Researcher: The target is a TusA family sulfurtransferase from Motilimonas, and the binder is a 91-residue minibinder.

Target sequence: MTHLDCQGMQCPMPLIKMRQWLAQAVSPAQLTLVLDDPGSKQDIPRYLNKHHIPYEIGETSANKLTLVISSQSVNQCL

Starting design: GEVTIRVEDATFLQEDDGYRLYQWRDSDGNIFRFAINIRTNRIVALNIRTRRDEGTLRVIFIFEDGRTETYDVSWRAESPGSEHSHTFFFQ

Folding the sequences together gives this model.
Amino acid sequence: MTHLDCQGMQCPMPLIKMRQWLAQAVSPAQLTLVLDDPGSKQDIPRYLNKHHIPYEIGETSANKLTLVISSQSVNQCL
Amino acid sequence: GEVTIRVEDATFLQEDDGYRLYQWRDSDGNIFRFAINIRTNRIVALNIRTRRDEGTLRVIFIFEDGRTETYDVSWRAESPGSEHSHTFFFQ
Repeated sequence: MTHLDCQGMQCPMPLIKMRQWLAQAVSPAQLTLVLDDPGSKQDIPRYLNKHHIPYEIGETSANKLTLVISSQSVNQCL
Repeated sequence: GEVTIRVEDATFLQEDDGYRLYQWRDSDGNIFRFAINIRTNRIVALNIRTRRDEGTLRVIFIFEDGRTETYDVSWRAESPGSEHSHTFFFQ
């Protein structure tokens, strides 16, 4: 499981980093992504939903959102 | 519509892992954040924060050496009537 802490990072930088992970990941793989930027909290779920990428909401607080994102890989092709 | 952004006029925000993020604000209060890949010196992503519920823009980036990059973007808000943002990828 890969952990990306993007606290203090402004939109769209966390989304860029997530896309890099998605492009390299070999299924089954999960990314734990931690966000505190308001734009990224809106932007990333929107991207994941649009591209049908599964995710779960993890630990949350007033300023922190954690997402657990599953790779979409070759295994789904068959 | 059309907007021209001189990179030298934009505010540096941060740099991470080979990407440099800048912010530029137009006269209407729209905020343009763009990320440059430091290795290629090309725009990879643009985020627009706006109250406009929909838009179509030609965005022209002018670099300090006079080189330009031009991108056409459009958006439509999922929840009209509020401030929203949209991210576009170019590479």

How does the binder sit?

Modeller: All structures and outcomes here are computed predictions, with nothing measured in an assay. The binder lays its strands against two target helices and a loop. Its Q14, L21, R33 and N47 meet the target's M9 to M13 stretch, while D16 and D17 form salt bridges with target K17. Binder Y19 and A45 cover target I16, and along another strand, S85, T87 and F89 reach the target's R46, D43, L15 and R19.

Researcher: What happens with Q to M at position 14, D to A at 16 and F to Y at 89 of the binder?

Modeller: This variant is expected to reduce affinity greatly. M14 cannot make the glutamine's hydrogen bond to the target's Q10 backbone, A16 gives up the salt bridge to K17, and Y89 keeps target R19 but leaves L15. Any of these losses could contribute.

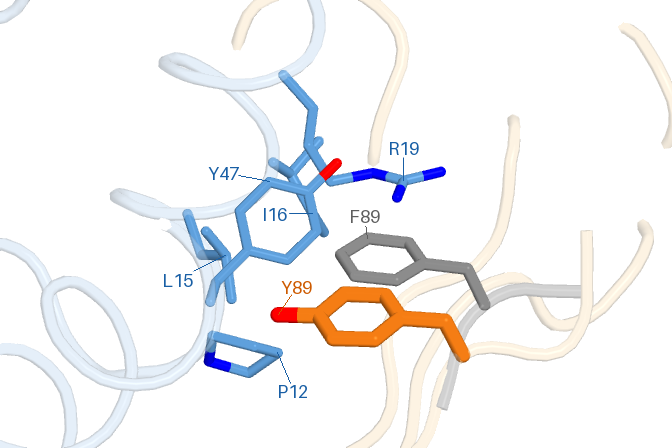
F to Y at binder position 89 near target L15 and R19, with the old side chain gray, the new one orange and target residues blue. In every panel, a dashed line is a polar contact in that particular model; the text goes by what most predictions agree on, which may be fewer bonds.

Researcher: And Y to F at position 19 with A to T at 45?

Modeller: Affinity is expected to fall. F19 still covers target M13, I16 and Q20, but without a hydroxyl it loses the hydrogen bond to Q20. The larger T45 adds target P12, while binder N47 loses target C11, perhaps through crowding.

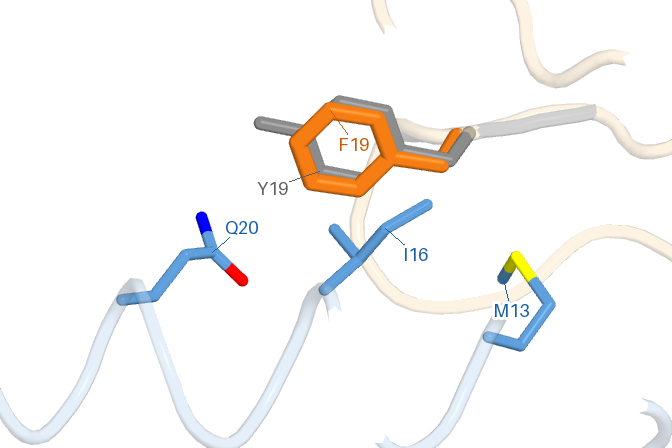
Y to F at position 19, with target M13, I16 and Q20.

Researcher: What about D to E at position 16 and E to K at 78?

Modeller: The pair is expected to reduce affinity. E16 keeps the negative charge, yet rests against target M13 instead of pairing with K17. In a binder loop, K78 loses the glutamate's faint contact with target R46, whose positive charge may repel it.

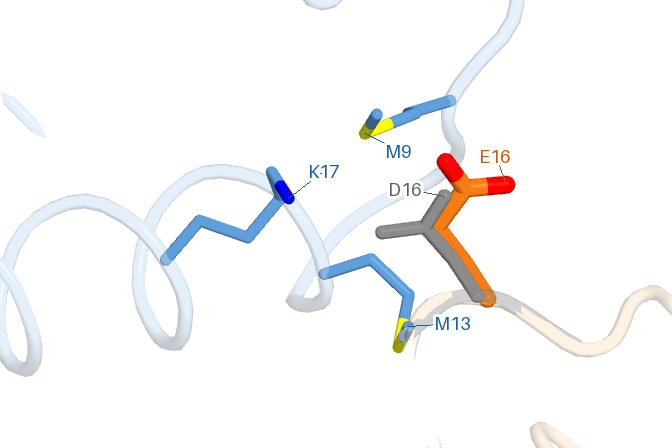
D to E at position 16, with target M9, M13 and K17.

Researcher: Suppose we combine D to F at position 16 with F to Y at 89.

Modeller: Lower affinity is expected. F16 spreads over the target's G8, M9 and M13 at the cost of the K17 salt bridge, and Y89 trades target L15 for Y47. The new contacts apparently do not repay the old ones.

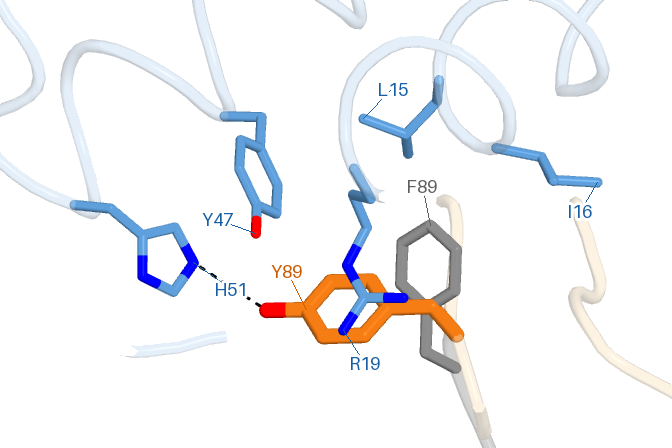
F to Y at position 89, with target L15, R19 and Y47.

Researcher: How do Y to R at position 19 and L to F at 21 fare?

Modeller: They are expected to reduce affinity. R19 on the binder still bonds to target Q20 but leaves M13, and F21 shifts from target Q10 toward I16. Binder Q14 also loses its bond to the Q10 backbone, so a looser hold on that loop may be the cause.

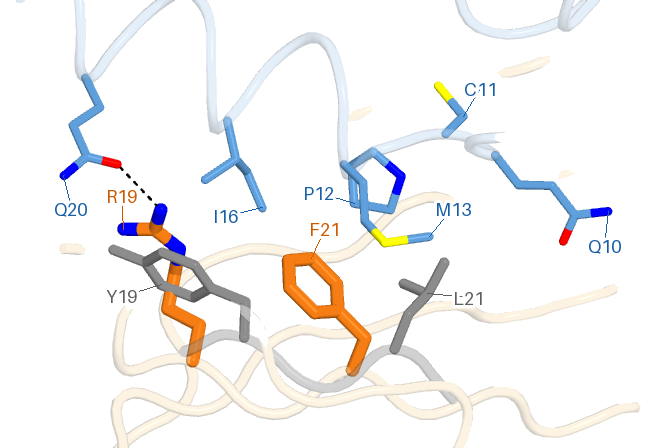
Y to R at position 19 and L to F at 21, with target Q10, M13, I16 and Q20.

Researcher: What of R to Q at position 33 and A to V at 45?

Modeller: A large drop in affinity is expected. R33 normally hydrogen-bonds to target Q10 and the C11 backbone, and A45 sits against target I16. Glutamine may be too short and valine too bulky, but the variant has no reliable placement to check this against.

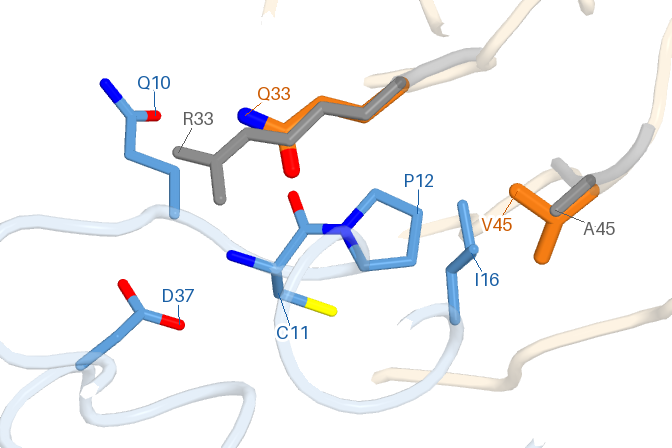
R to Q at position 33 and A to V at 45, with target Q10, C11 and I16.

Researcher: And D to K at position 16 with A to D at 45?

Modeller: This is expected to reduce affinity sharply. The binding position is too uncertain to read contacts from. Plausibly, lysine repels the target's K17, while aspartate puts a charge beside its nonpolar I16. The starting design remains the running best.

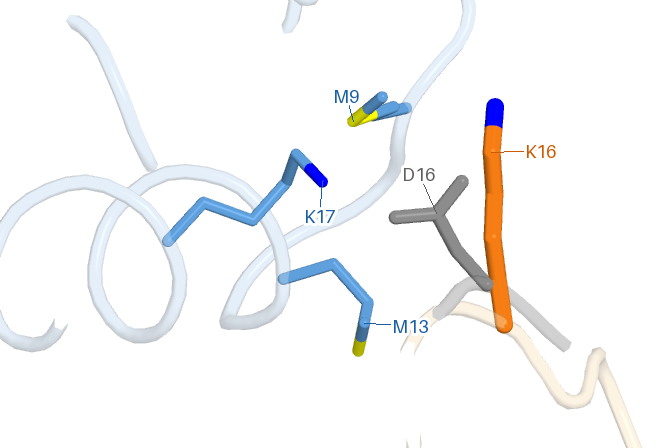
D to K at position 16, with target M9, M13 and K17.

Researcher: What comes of Q to E at position 14, L to N at 21 and H to F at 86?

Modeller: Together they are expected to enhance affinity, and all three carry into the new running best. E14 keeps the glutamine's contacts, and its charged group may accept the hydrogen bond from the target's Q10 backbone more strongly. N21's amide bonds to the backbone of target Q10 and C11, which leucine cannot do. F86 lies against target R46, which histidine only grazes. This variant alone cannot apportion the credit.

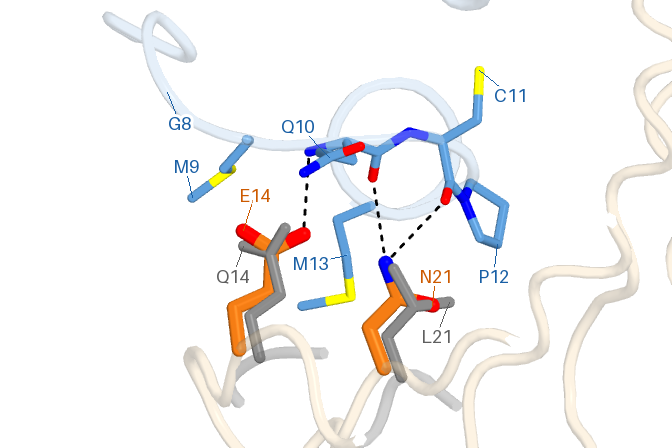
Q to E at position 14 and L to N at 21, with target M9, Q10, C11 and M13.

Researcher: From there, what about D to E at position 16 and R to F at 33?

Modeller: The expectation is reduced affinity. This time E16 keeps the salt bridge to target K17, though it loses M9. F33 still touches target Q10 and C11, but forfeits the arginine's hydrogen bond to Q10 and the salt bridge it makes with D37 in the running best. Those polar links are a likely cost.

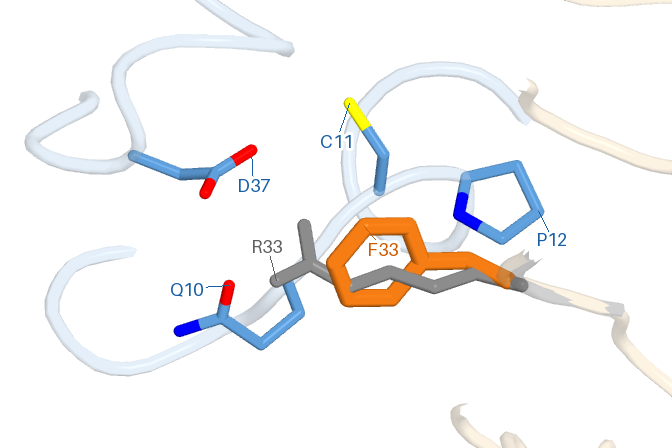
R to F at position 33, with target Q10, C11 and D37.

Researcher: And E to Q at position 14 with D to F at 16?

Modeller: That variant is expected to reduce affinity. Q14 moves its backbone bond from target Q10 to G8, though it still bonds to Q10 in another way. F16 lies on the target's M9 and M13 with no K17 salt bridge. Binder Y19 and R33 also lose hydrogen bonds, so the damage seems to spread.

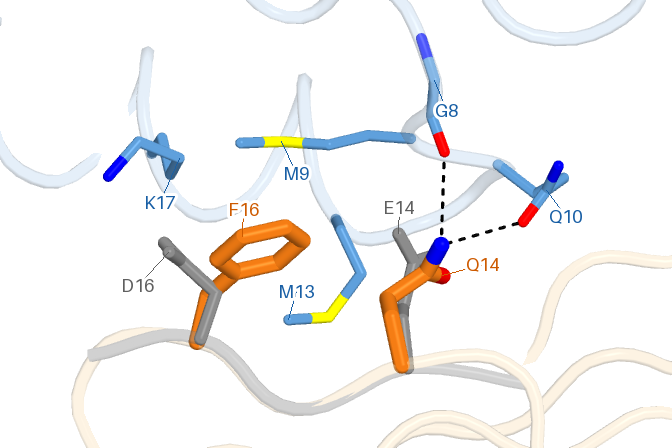
E to Q at position 14 and D to F at 16, with target G8, Q10 and K17.

Researcher: How about E to R at position 8, N to L at 21 and F to H at 86?

Modeller: Affinity is expected to stay about the same, and the running best stands. Binder position 8 makes no lasting contact either way. L21 swaps the backbone bonds for packing against target Q10, and H86 lets go of R46. With both reversions tolerated, E14 may account for much of the earlier gain, although the added R8 prevents a clean test.

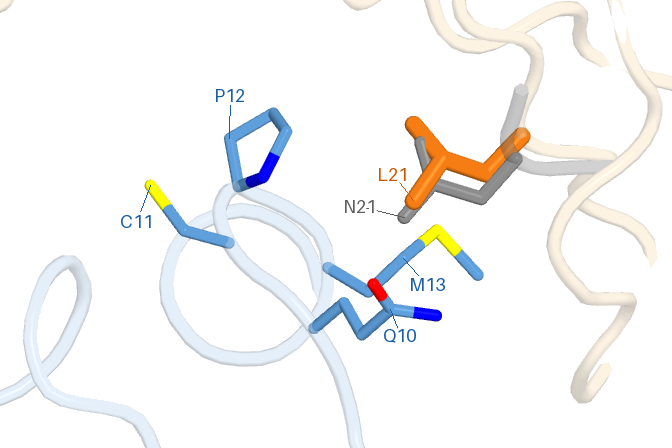
N to L at position 21, with target Q10, C11 and M13.

Researcher: What do D to H at position 17, E to K at 83 and F to A at 89 do?

Modeller: They are expected to reduce affinity greatly. Loop positions 17 and 83 have only marginal contacts before and little or none after. Alanine at 89, however, vacates the ring's place against target L15, I16 and R19. That lost packing is the likeliest cause, though both loop mutations also remove negative charge.

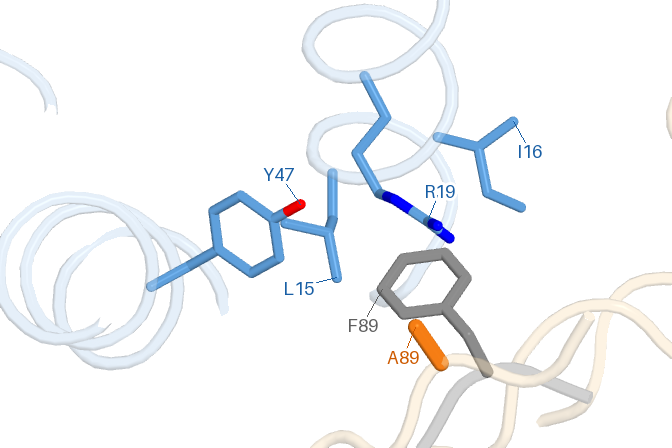
F to A at position 89, with target L15, I16 and R19.

Researcher: And Y to H at position 19 with E to F at 83?

Modeller: Enhanced affinity is expected, so both join the running best. H19 keeps target M13 but gives up I16 and the bond to Q20. Where E83 only brushes target Q42, F83 packs against P38 and Q42, and its backbone hydrogen-bonds to Q42. Aromatic rings sit well against proline, so F83 is the more plausible contributor.

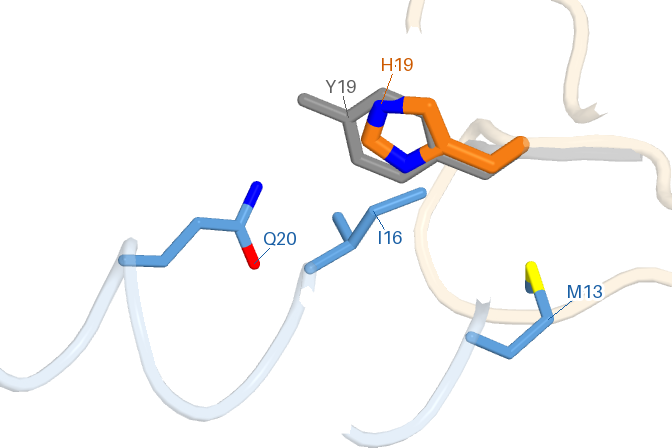
Y to H at position 19, with target M13, I16 and Q20.

Researcher: What about H to K at position 84 and F to Y at 86?

Modeller: These mutations are expected to reduce affinity. Position 84 only skims target Q42 with either residue, while Y86 loses the close fit against R46. Since giving up that contact is tolerated with H86, it may not be the explanation. The added positive charge near target R46 is another possibility.

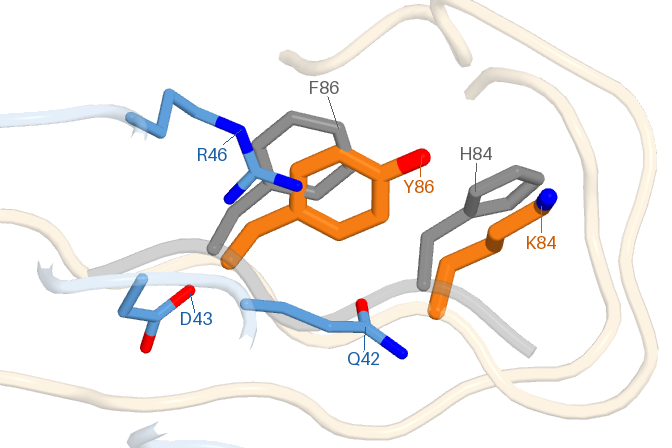
F to Y at position 86 and H to K at 84, with target Q42, D43 and R46.

Researcher: And V to A at position 7 with G to A at 81?

Modeller: This variant is expected to enhance affinity and becomes the running best. Both positions lie in binder loops and make no steady contact before or after, so the contacts do not explain the gain.

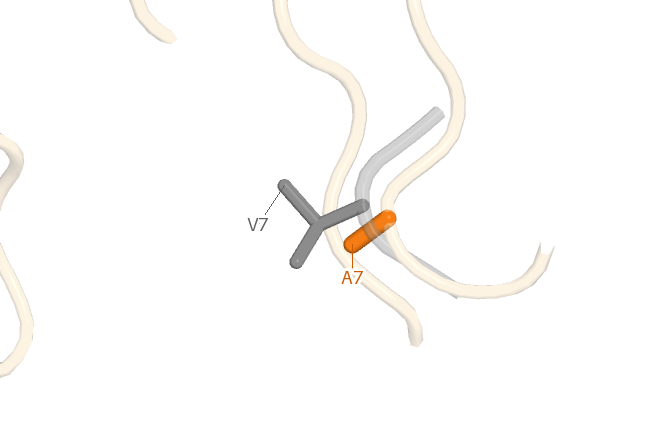
V to A at position 7, with no target residue close enough to draw.

Researcher: What happens with R to F at position 49 and F to W at 89?

Modeller: Expected affinity falls steeply. F49 settles against target P38 and G39, where arginine only grazes P38, and W89 adds target I16 to L15 and R19. Yet binder A45 loses I16, and F83 loses its packing against Q42. The bulkier rings may displace neighbours that already fit.

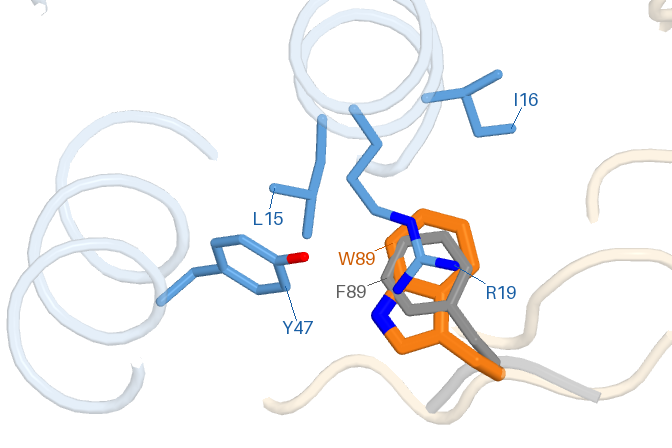
F to W at position 89, with target L15, I16 and R19.

Researcher: And D to S at position 16 with F to R at 83?

Modeller: The pair is expected to reduce affinity. The uncharged S16 loses the salt bridge to target K17, although binder D17 picks one up. R83 keeps the backbone bond to target Q42 but loses the ring's packing against P38 and Q42, which suggests the side chain matters there.

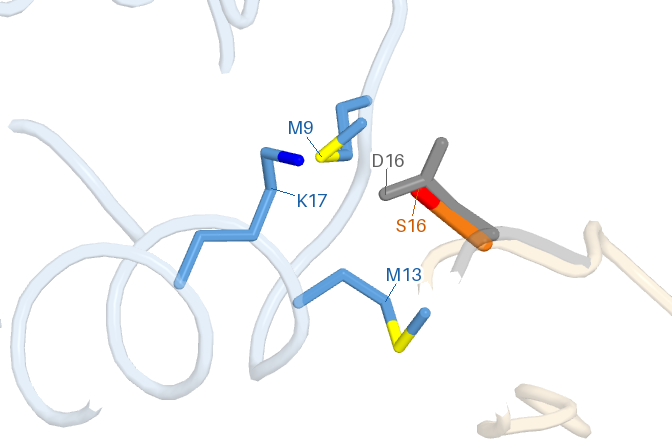
D to S at position 16, with target M9, M13 and K17.

Researcher: Which design is best overall?

Modeller: The one carrying A7, E14, H19, N21, A81, F83 and F86. It is expected to enhance affinity greatly over the start, and its interface is predicted with confidence.

Final design: GEVTIRAEDATFLEEDDGHRNYQWRDSDGNIFRFAINIRTNRIVALNIRTRRDEGTLRVIFIFEDGRTETYDVSWRAESPASFHSFTFFFQ

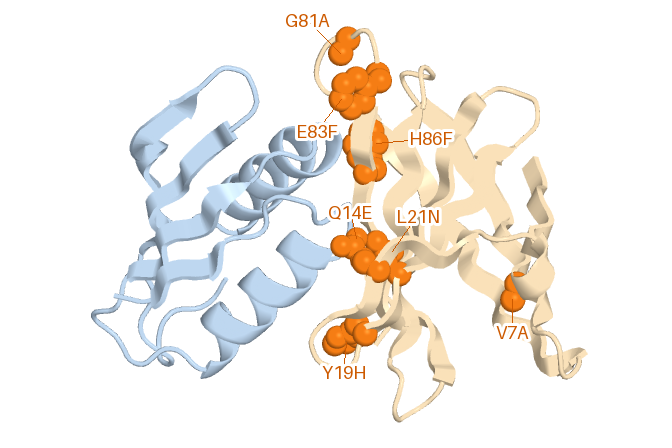
The whole final complex, with the target pale blue, the binder pale orange and side chains that differ from the start as orange spheres.

Researcher: What does this target want from a binder?

Modeller: The predictions favor polar partners around its M9 to P12 loop: glutamate at binder position 14 for the Q10 backbone, arginine at 33 for Q10 and D37, and aspartate at 16 for nearby K17. Position 21 accepts asparagine or leucine. They also favor a small alanine at 45 against target P12 and I16, and phenylalanines at 83, against P38 and Q42, and at 89, against L15 and R19. Binder N47, S85 and T87 add hydrogen bonds to the target's G39 to R46 helix, though no variant tests them.

The things to avoid are replacing D16 or R33, enlarging A45, and making F89 smaller, larger or more polar. Every variant that does so is expected to reduce affinity, but because the mutations come in groups, each of these preferences is an inference.